Mutations at the interface of a nanobody designed against YbgC

The target was the acyl-CoA thioester hydrolase YbgC, and the binder was a nanobody (VHH) of 121 residues.

Target sequence: MSKMLFRWPIRVYYEDTDASGVVYHARYLFFYERARTEMLREKGYNQQYMLDKQVGFVVSRMTIDYRKPAKLDDQLVVESEIMSIRGASLTFIQRIVDCKGLVISNAECLVVCVNSSQMKPIALPKSIVAEFK

Starting design: QVQLVESGGGLVQAGGSLRLSCAASGFSVRGSDAHWYRQAPGKEREWVAAILGPGGTIHYADSVKGRFTISRDNAKNTVYLQMNSLKPEDTAVYYCNVLAPGSPYWVMEYWGQGTQVTVSA

Computed backbone of the complex, before any changes:
């Protein structure tokens, strides 16, 4: 069995940590979001493209499991795939791995394609569907 | 045909040894991140060992340190797990996982079907 994964590196900085020296749980949302953003960018769907097409993506639901804490100066990787594509939505399956390749967090993220001026759901651009199908 | 196949499992007495092989076809293990995982019935899959990247940096779970040795043979396109001093709690299906580099930010993840290891008391 095989699947293609997008890998985006994250360094844990002081700003990401709480007083105990571990990454604050809300910071994981930013790590996951950066990876989704860069995954789309790598395939040509950058912020300027979205603006020109009047397309936005909004998170509708996110589930995160925290398995092991990350610490200051850790080198992590966010691994991302698109699990499913429906008319107006993408479901991302993501995980964060440490420098040993051990999974420290898992996430599922439902993202809805919207018209950026009205913030109403619209069909995914056909080019995105073809690219990630 | 693109696949990753584990072999070398079996039934062994406690204190014994087995060598697992994880042979790749249709892609190369050179420079890859390779992992062994195991799963006992009714339990979550547990990470066991890793050999990472072209440098071959090695890590082990605490439960197997000193007893298990992971290696990668690029010429045979195979990853190995040498298991010594086996205990009944090592009983599980052992899975090989390979992340093979592709383009700059993309890898292909491969999983084998698993090989059963049973350690009798």
């Amino acid at each position: 069995m095989s699947k293609m994964l997008f890998r985006w590196p994250i360094r844990v900085y002081y700003e990401d940590t709480d007083a105990s020296g571990v990454v604050y749980h809300a910071r994981y949302l930013f790590f996951y979001e950066r990876a989704r953003t860069e995954m789309l960018r790598e395939k040509g769907y950058n912020q300027q493209y979205m603006l020109d097409k009047q397309v936005g993506f909004v998170v509708s639901r996110m589930t995160i499991d925290y398995r092991k804490p990350a610490k200051l100066d850790d080198q992590l990787v966010v691994e991302s795939e698109i699990m499913s594509i429906r008319g107006a939505s993408l479901t991302f399956i993501q995980r964060i791995v440490d420098c040993k390749g051990l999974v420290i967090s898992n996430a599922e993220c439902l993202v809805v394609c919207v018209n950026s001026s009205q913030m109403k759901p619209i069909a995914l651009p056909k080019s995105i569907v073809a690219e990630f199908k | 045909q693109v696949q990753l196949v584990e072999s070398g499992g079996g039934l062994v007495q406690a204190g014994g040894s087995l060598r697992l092989s994880c042979a790749a076809s249709g892609f190369s293990v050179r420079g890859s991140d390779a992992h062994w995982y195991r799963q006992a019935p009714g339990k979550e899959r547990e990470w066991v060992a890793a050999i990472l990247g072209p440098g071959g940096t090695i890590h082990y779970a605490d439960s197997v340190k000193g007893r298990f040795t992971i290696s990668r043979d690029n010429a045979k396109n195979t990853v190995y797990l040498q298991m010594n001093s086996l205990k009944p709690e090592d009983t599980a299906v052992y899975y090989c996982n390979v992340l093979a580099p592709g383009s700059p930010y993309w890898v292909m993840e491969y999983w084998g079907q698993g090989t059963q290891v049973t350690v009798s008391a």

Residues are numbered sequentially along each chain, not by an antibody scheme. All structures and binding outcomes described here were computed, and none was measured.

The site centred on the target's N-terminal strand, M1 to P9, bordered by helical residues M39, E42 and K43, strand residues E79 and R95, and a loop from C99 to L102. In the starting design, CDR3 ran alongside the N-terminal strand and hydrogen-bonded to its backbone, while the binder's H35, W47, L52 and H59 rested against the loop. Each mutant was made from the best design so far, called the incumbent, and compared with it.

1. Per the model, H35Y/W106R probably lowered affinity sharply, and the starting design remained the incumbent. The mutant could not be placed reliably on the target. Binder W106 had lain against target M4, L5, F6, M39 and K43 and hydrogen-bonded to E42. Arginine would fill this largely nonpolar patch poorly, although enlarging binder H35 beside target G101 may also have contributed.

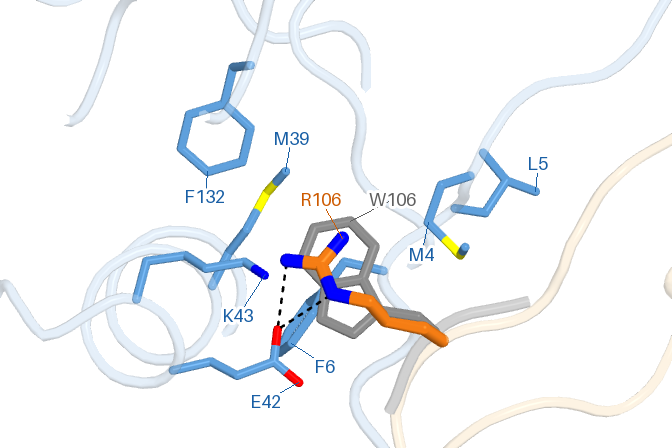
W106R beside target M4, F6, M39 and E42, with the old side chain in gray, the new one in orange and target residues in blue. These views use one predicted model apiece and draw its polar contacts as dashes; the text follows the consensus of the predictions, so the two can differ.

2. When V107T/M108P was made in CDR3, predicted binding went down, and the pair was dropped. Threonine kept the backbone hydrogen bond to target L5 but no longer packed against that leucine, and proline lost contact with target K3. Hydrogen bonds from binder W106 to target E42 and from binder W111 to target M1 also disappeared, suggesting that the strand pairing was disturbed.

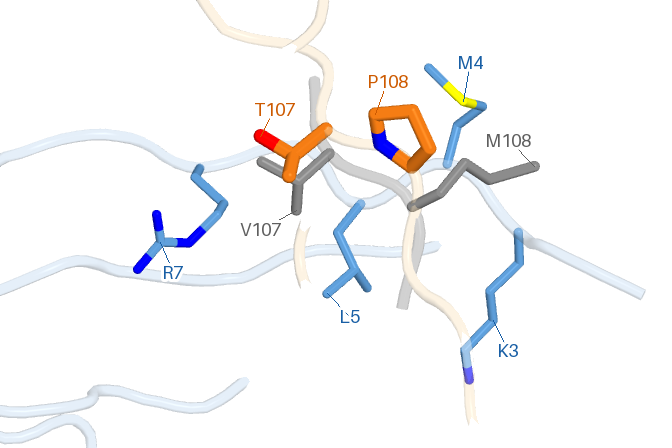
V107T/M108P with target K3, M4, L5 and R7.

3. What Y105S/V107I produced was weaker predicted binding, so the incumbent stood. Serine preserved the backbone bond to target R7 and the contact with F6, but did not reach W8 as tyrosine had. Isoleucine kept valine's contacts, and binder W106 gained packing against target E42. The shortened side chain at 105 was thus the likelier cause, though it was not tested alone.

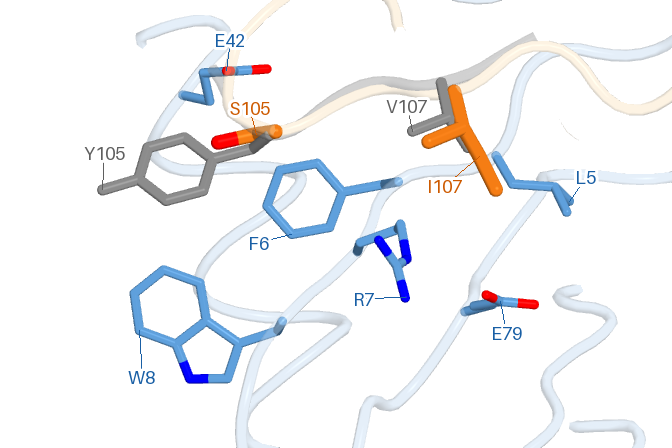
Y105S/V107I with target L5, F6, R7 and W8.

4. Carrying L52I/E109Q, the nanobody was predicted to be a weaker binder than the incumbent and was set aside. In CDR2, isoleucine met target K100 just as leucine had. In CDR3, glutamine retained the backbone bond to target K3 but, being neutral, gave up the salt bridges to K3 and R95. Binder W106 also lost its hydrogen bond to target E42.

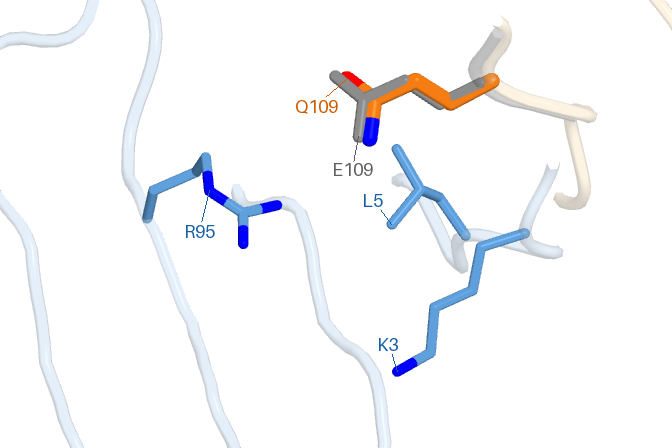
E109Q with target K3, L5 and R95.

5. According to the model, L99F/Y105I probably cut affinity severely, and neither mutation was kept. No dependable binding mode emerged. Binder L99 had only grazed target L5, E79 and R95, a partly charged setting that may not suit an aromatic ring. Isoleucine at 105 might also have lacked the reach of tyrosine across target F6 and W8.

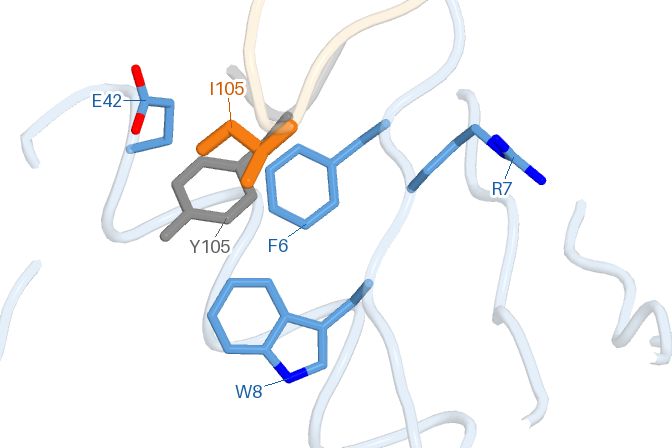
Y105I with target F6, R7, W8 and E42.

6. With H35S/V107F in place, modelled binding fell, leaving the incumbent unchanged. Serine in CDR1 lost the contact that histidine had made with target G101. Phenylalanine at 107 kept its backbone bond and still lay against target R7, but stopped packing on L5. A larger hydrophobic group therefore did not guarantee more contact.

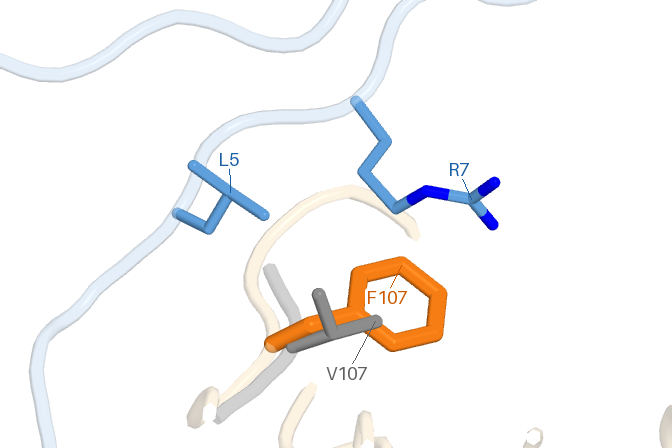
V107F with target L5 and R7.

7. Y105E/W106M produced far weaker predicted binding and was discarded. The model could not settle on a complex. Both aromatic residues that had covered target F6 were removed together. Methionine offers neither the broad face of tryptophan nor its hydrogen-bond donor for target E42, and glutamate at 105 may have been repelled by that same acid.

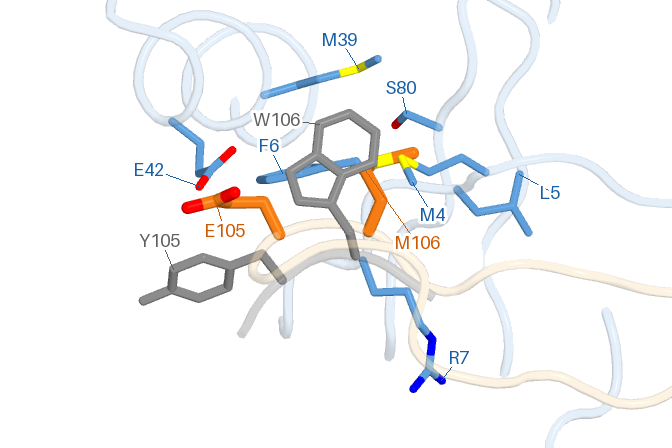
Y105E/W106M, laid onto the earlier design's pose, with target M4, F6, R7, M39 and E42.

8. Bearing L99I/E109W, the nanobody was expected to bind much more weakly than the incumbent, which was retained. Isoleucine at 99 only brushed target E79. Tryptophan at 109 kept the backbone bond and packed against target K3, L5 and R95, but could form no salt bridges. Bulk appeared to be a poor substitute for negative charge between these basic residues.

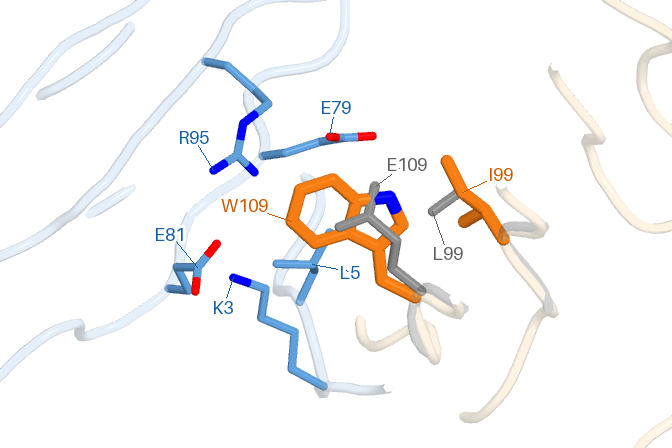
L99I/E109W with target K3, L5, E79 and R95.

9. Per the model, L52K/Y110D probably reduced affinity greatly, and the pair was rejected. The mutant had no well-defined position on the target. Binder L52 had rested on target K100, so a lysine there could have brought like charges together. Aspartate replaced the ring that had touched target S2, and the two effects could not be separated.

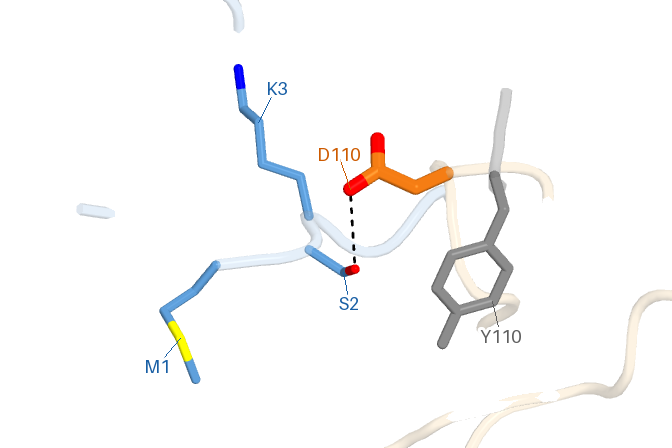
Y110D with target M1, S2 and K3.

10. When Y105R/M108T was introduced, predicted binding went up, and this mutant became the incumbent. Arginine preserved the backbone bond to target R7 and the packing on F6 and W8, and extended to P9. Threonine only skimmed target S2, K3 and M4, where methionine had packed on the latter two. The longer reach at 105 was a plausible source of the gain, but neither mutation was isolated.

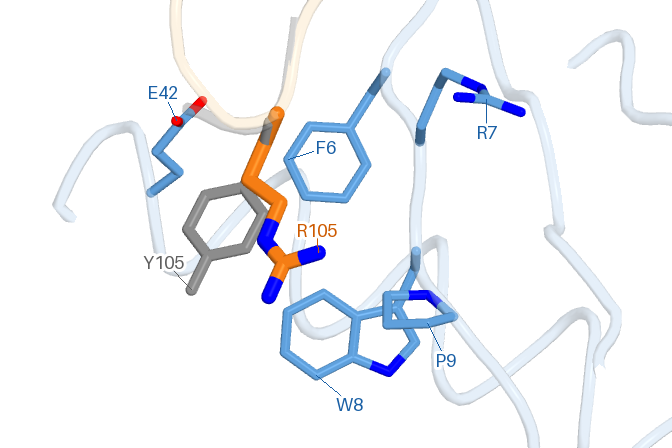
Y105R with target F6, R7, W8 and P9.

11. What L52F/L99W produced was much weaker modelled binding, and it was not carried forward. Phenylalanine added contact with target G101, and tryptophan packed on target K3 and L5. However, binder H35 and W47 lost their hold on the target loop, binder H59 exchanged packing for a hydrogen bond at K100, and binder D33 approached the like-charged target E79. The larger rings apparently shifted the nanobody on its site.

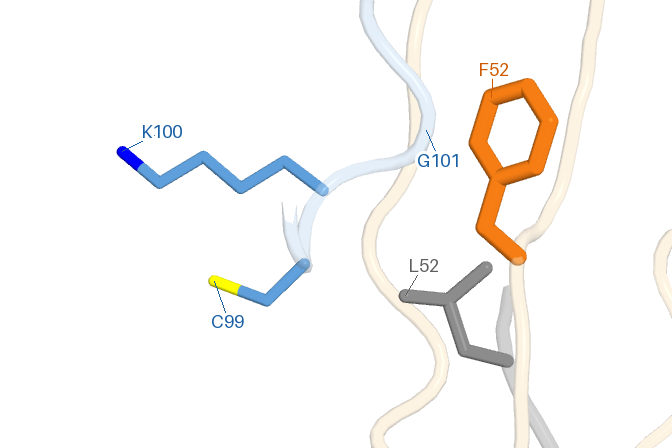
L52F with target C99, K100 and G101.

12. Carrying T108S/E109D, the design was a weaker predicted binder than the incumbent and was dropped. Position 108 remained at the margin of the interface. Aspartate kept the negative charge and the backbone bond, yet lost the salt bridges to target K3 and R95, presumably because it is one carbon shorter than glutamate. New packing of binder R105 on target E42 did not compensate.

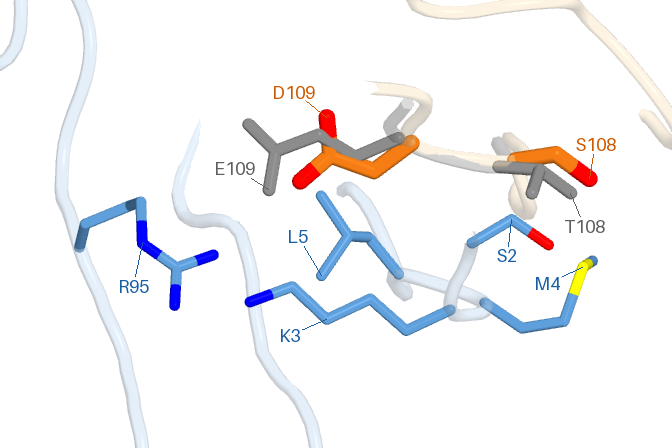
T108S/E109D with target K3, M4, L5 and R95.

13. The model indicated that T108A/E109L probably lowered affinity by a wide margin, so the incumbent held. Alanine made only glancing contact with target K3 and M4, and binder R105 again met target E42. Leucine reproduced glutamate's packing on target K3 and L5 without its salt bridges, which suggested that packing alone was insufficient at 109.

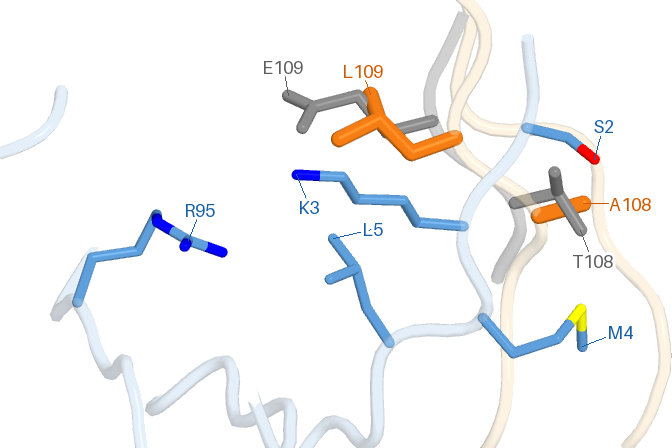
T108A/E109L with target K3, M4, L5 and R95.

14. Once L99K/G102E was made in CDR3, computed binding rose, and both mutations entered the incumbent. Where leucine had made little contact, lysine packed against target E79 and formed a salt bridge with it, despite lying near the positive target R7. Glutamate at binder position 102 reached target M4, whereas glycine had had no stable partner. Either new interaction could have contributed.

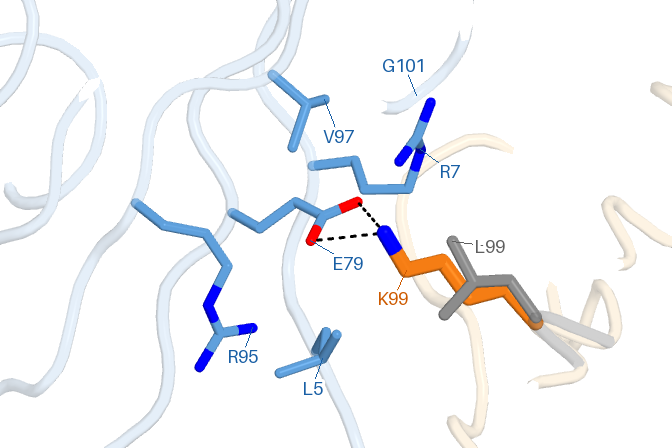
L99K with target L5, R7, E79 and R95.

15. H35I/H59Q left predicted binding essentially unaltered and was not adopted. Isoleucine packed on target G101, which histidine by then only grazed, and glutamine maintained the contact with target K100. Binder D33 gained a salt bridge to target R7, and binder W47 gained packing and a hydrogen bond at target K100. The contacts did not explain why these additions brought no benefit.

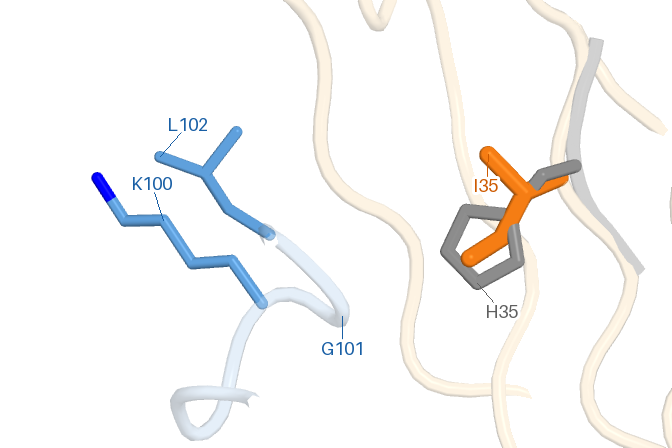
H35I with target K100, G101 and L102.

16. Carrying T108I/Y110F, the nanobody was predicted to bind about as well as the incumbent, which stayed in place. Isoleucine packed on target M4, and phenylalanine lay against target S2 as tyrosine had, so the hydroxyl seemed dispensable. The loss of the backbone bond between binder W111 and target M1 may have offset any gain.

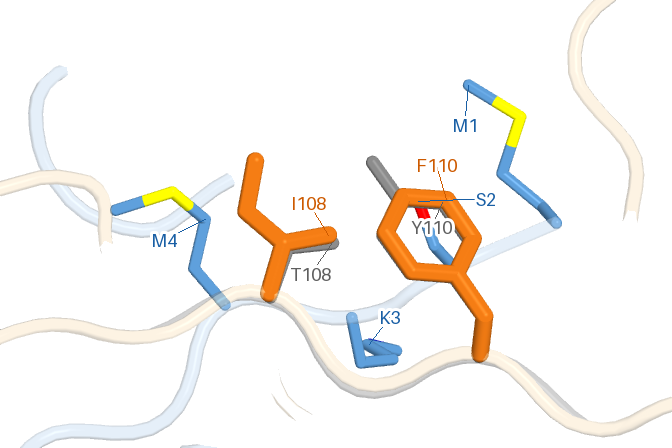
T108I/Y110F with target M1, S2, K3 and M4.

17. Per the model, H59F/Y110T probably raised affinity, and this mutant took over as the incumbent. Phenylalanine in CDR2 packed on target K100 as histidine had, perhaps suiting the lysine's hydrocarbon stem better. Threonine only lightly touched target M1 and S2, and binder E109 ceased to pack on target K3. The contacts alone did not account for the improvement.

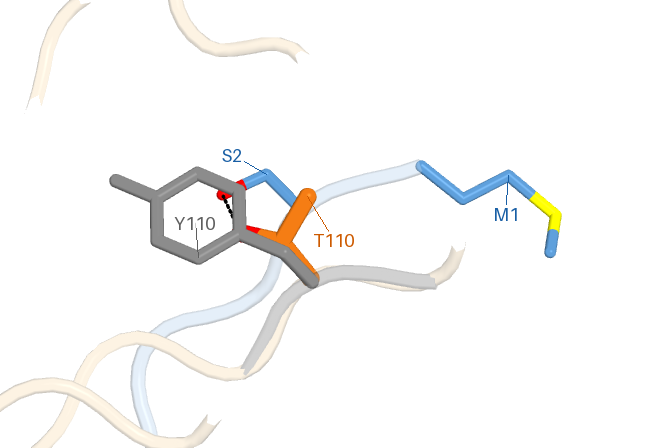
Y110T with target M1 and S2.

18. When L52T/E109D was made, predicted binding dropped steeply, and the incumbent was kept. Threonine lost leucine's packing on target K100 and merely brushed target C99. Aspartate retained the backbone bond to target K3 and the contact with L5, but lost the salt bridge to R95. Both side chains were probably too short for their former partners.

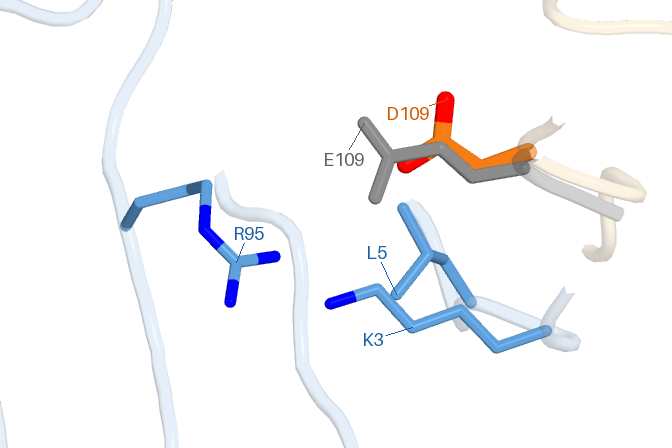
E109D with target K3, L5 and R95.

The best design overall was mutant 17, which carried H59F/L99K/G102E/Y105R/M108T/Y110T relative to the start. It was predicted to bind far better than the starting design, and its interface was modelled with confidence.

Final design: QVQLVESGGGLVQAGGSLRLSCAASGFSVRGSDAHWYRQAPGKEREWVAAILGPGGTIFYADSVKGRFTISRDNAKNTVYLQMNSLKPEDTAVYYCNVKAPESPRWVTETWGQGTQVTVSA

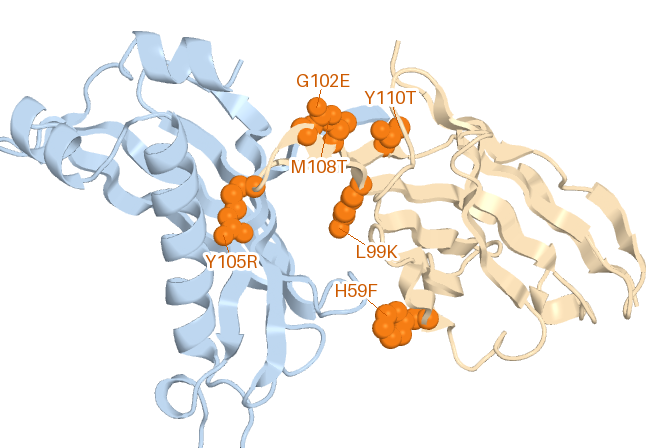
The final complex, with the target in pale blue, the binder in pale orange and side chains that differ from the start as orange spheres.

Taken together, the predictions favored a CDR3 paired with the target's N-terminal strand, with backbone hydrogen bonds from binder positions 105, 107, 109 and 111 to target R7, L5, K3 and M1. Along this strand they favored a long side chain at 105, with arginine spanning target F6, W8 and P9, tryptophan at 106 between the strand and the helix, and a compact valine at 107. They also favored matched charges of sufficient reach, namely glutamate at 109 for target R95 and lysine at 99 for target E79. Against target K100, the best design had leucine at 52 and phenylalanine at 59, with binder H35 and W47 on the adjoining loop residues and binder E102 on target M4. Positions 108 and 110 appeared to need little contact, and threonine served at both.

Because mutations were always paired, these individual preferences remained inferences. With that caveat, the predictions argued against replacing binder L52, W106 or V107, shortening or neutralizing E109, placing aromatic rings at 99, and introducing proline at 108 or an acidic residue at 105 or 110.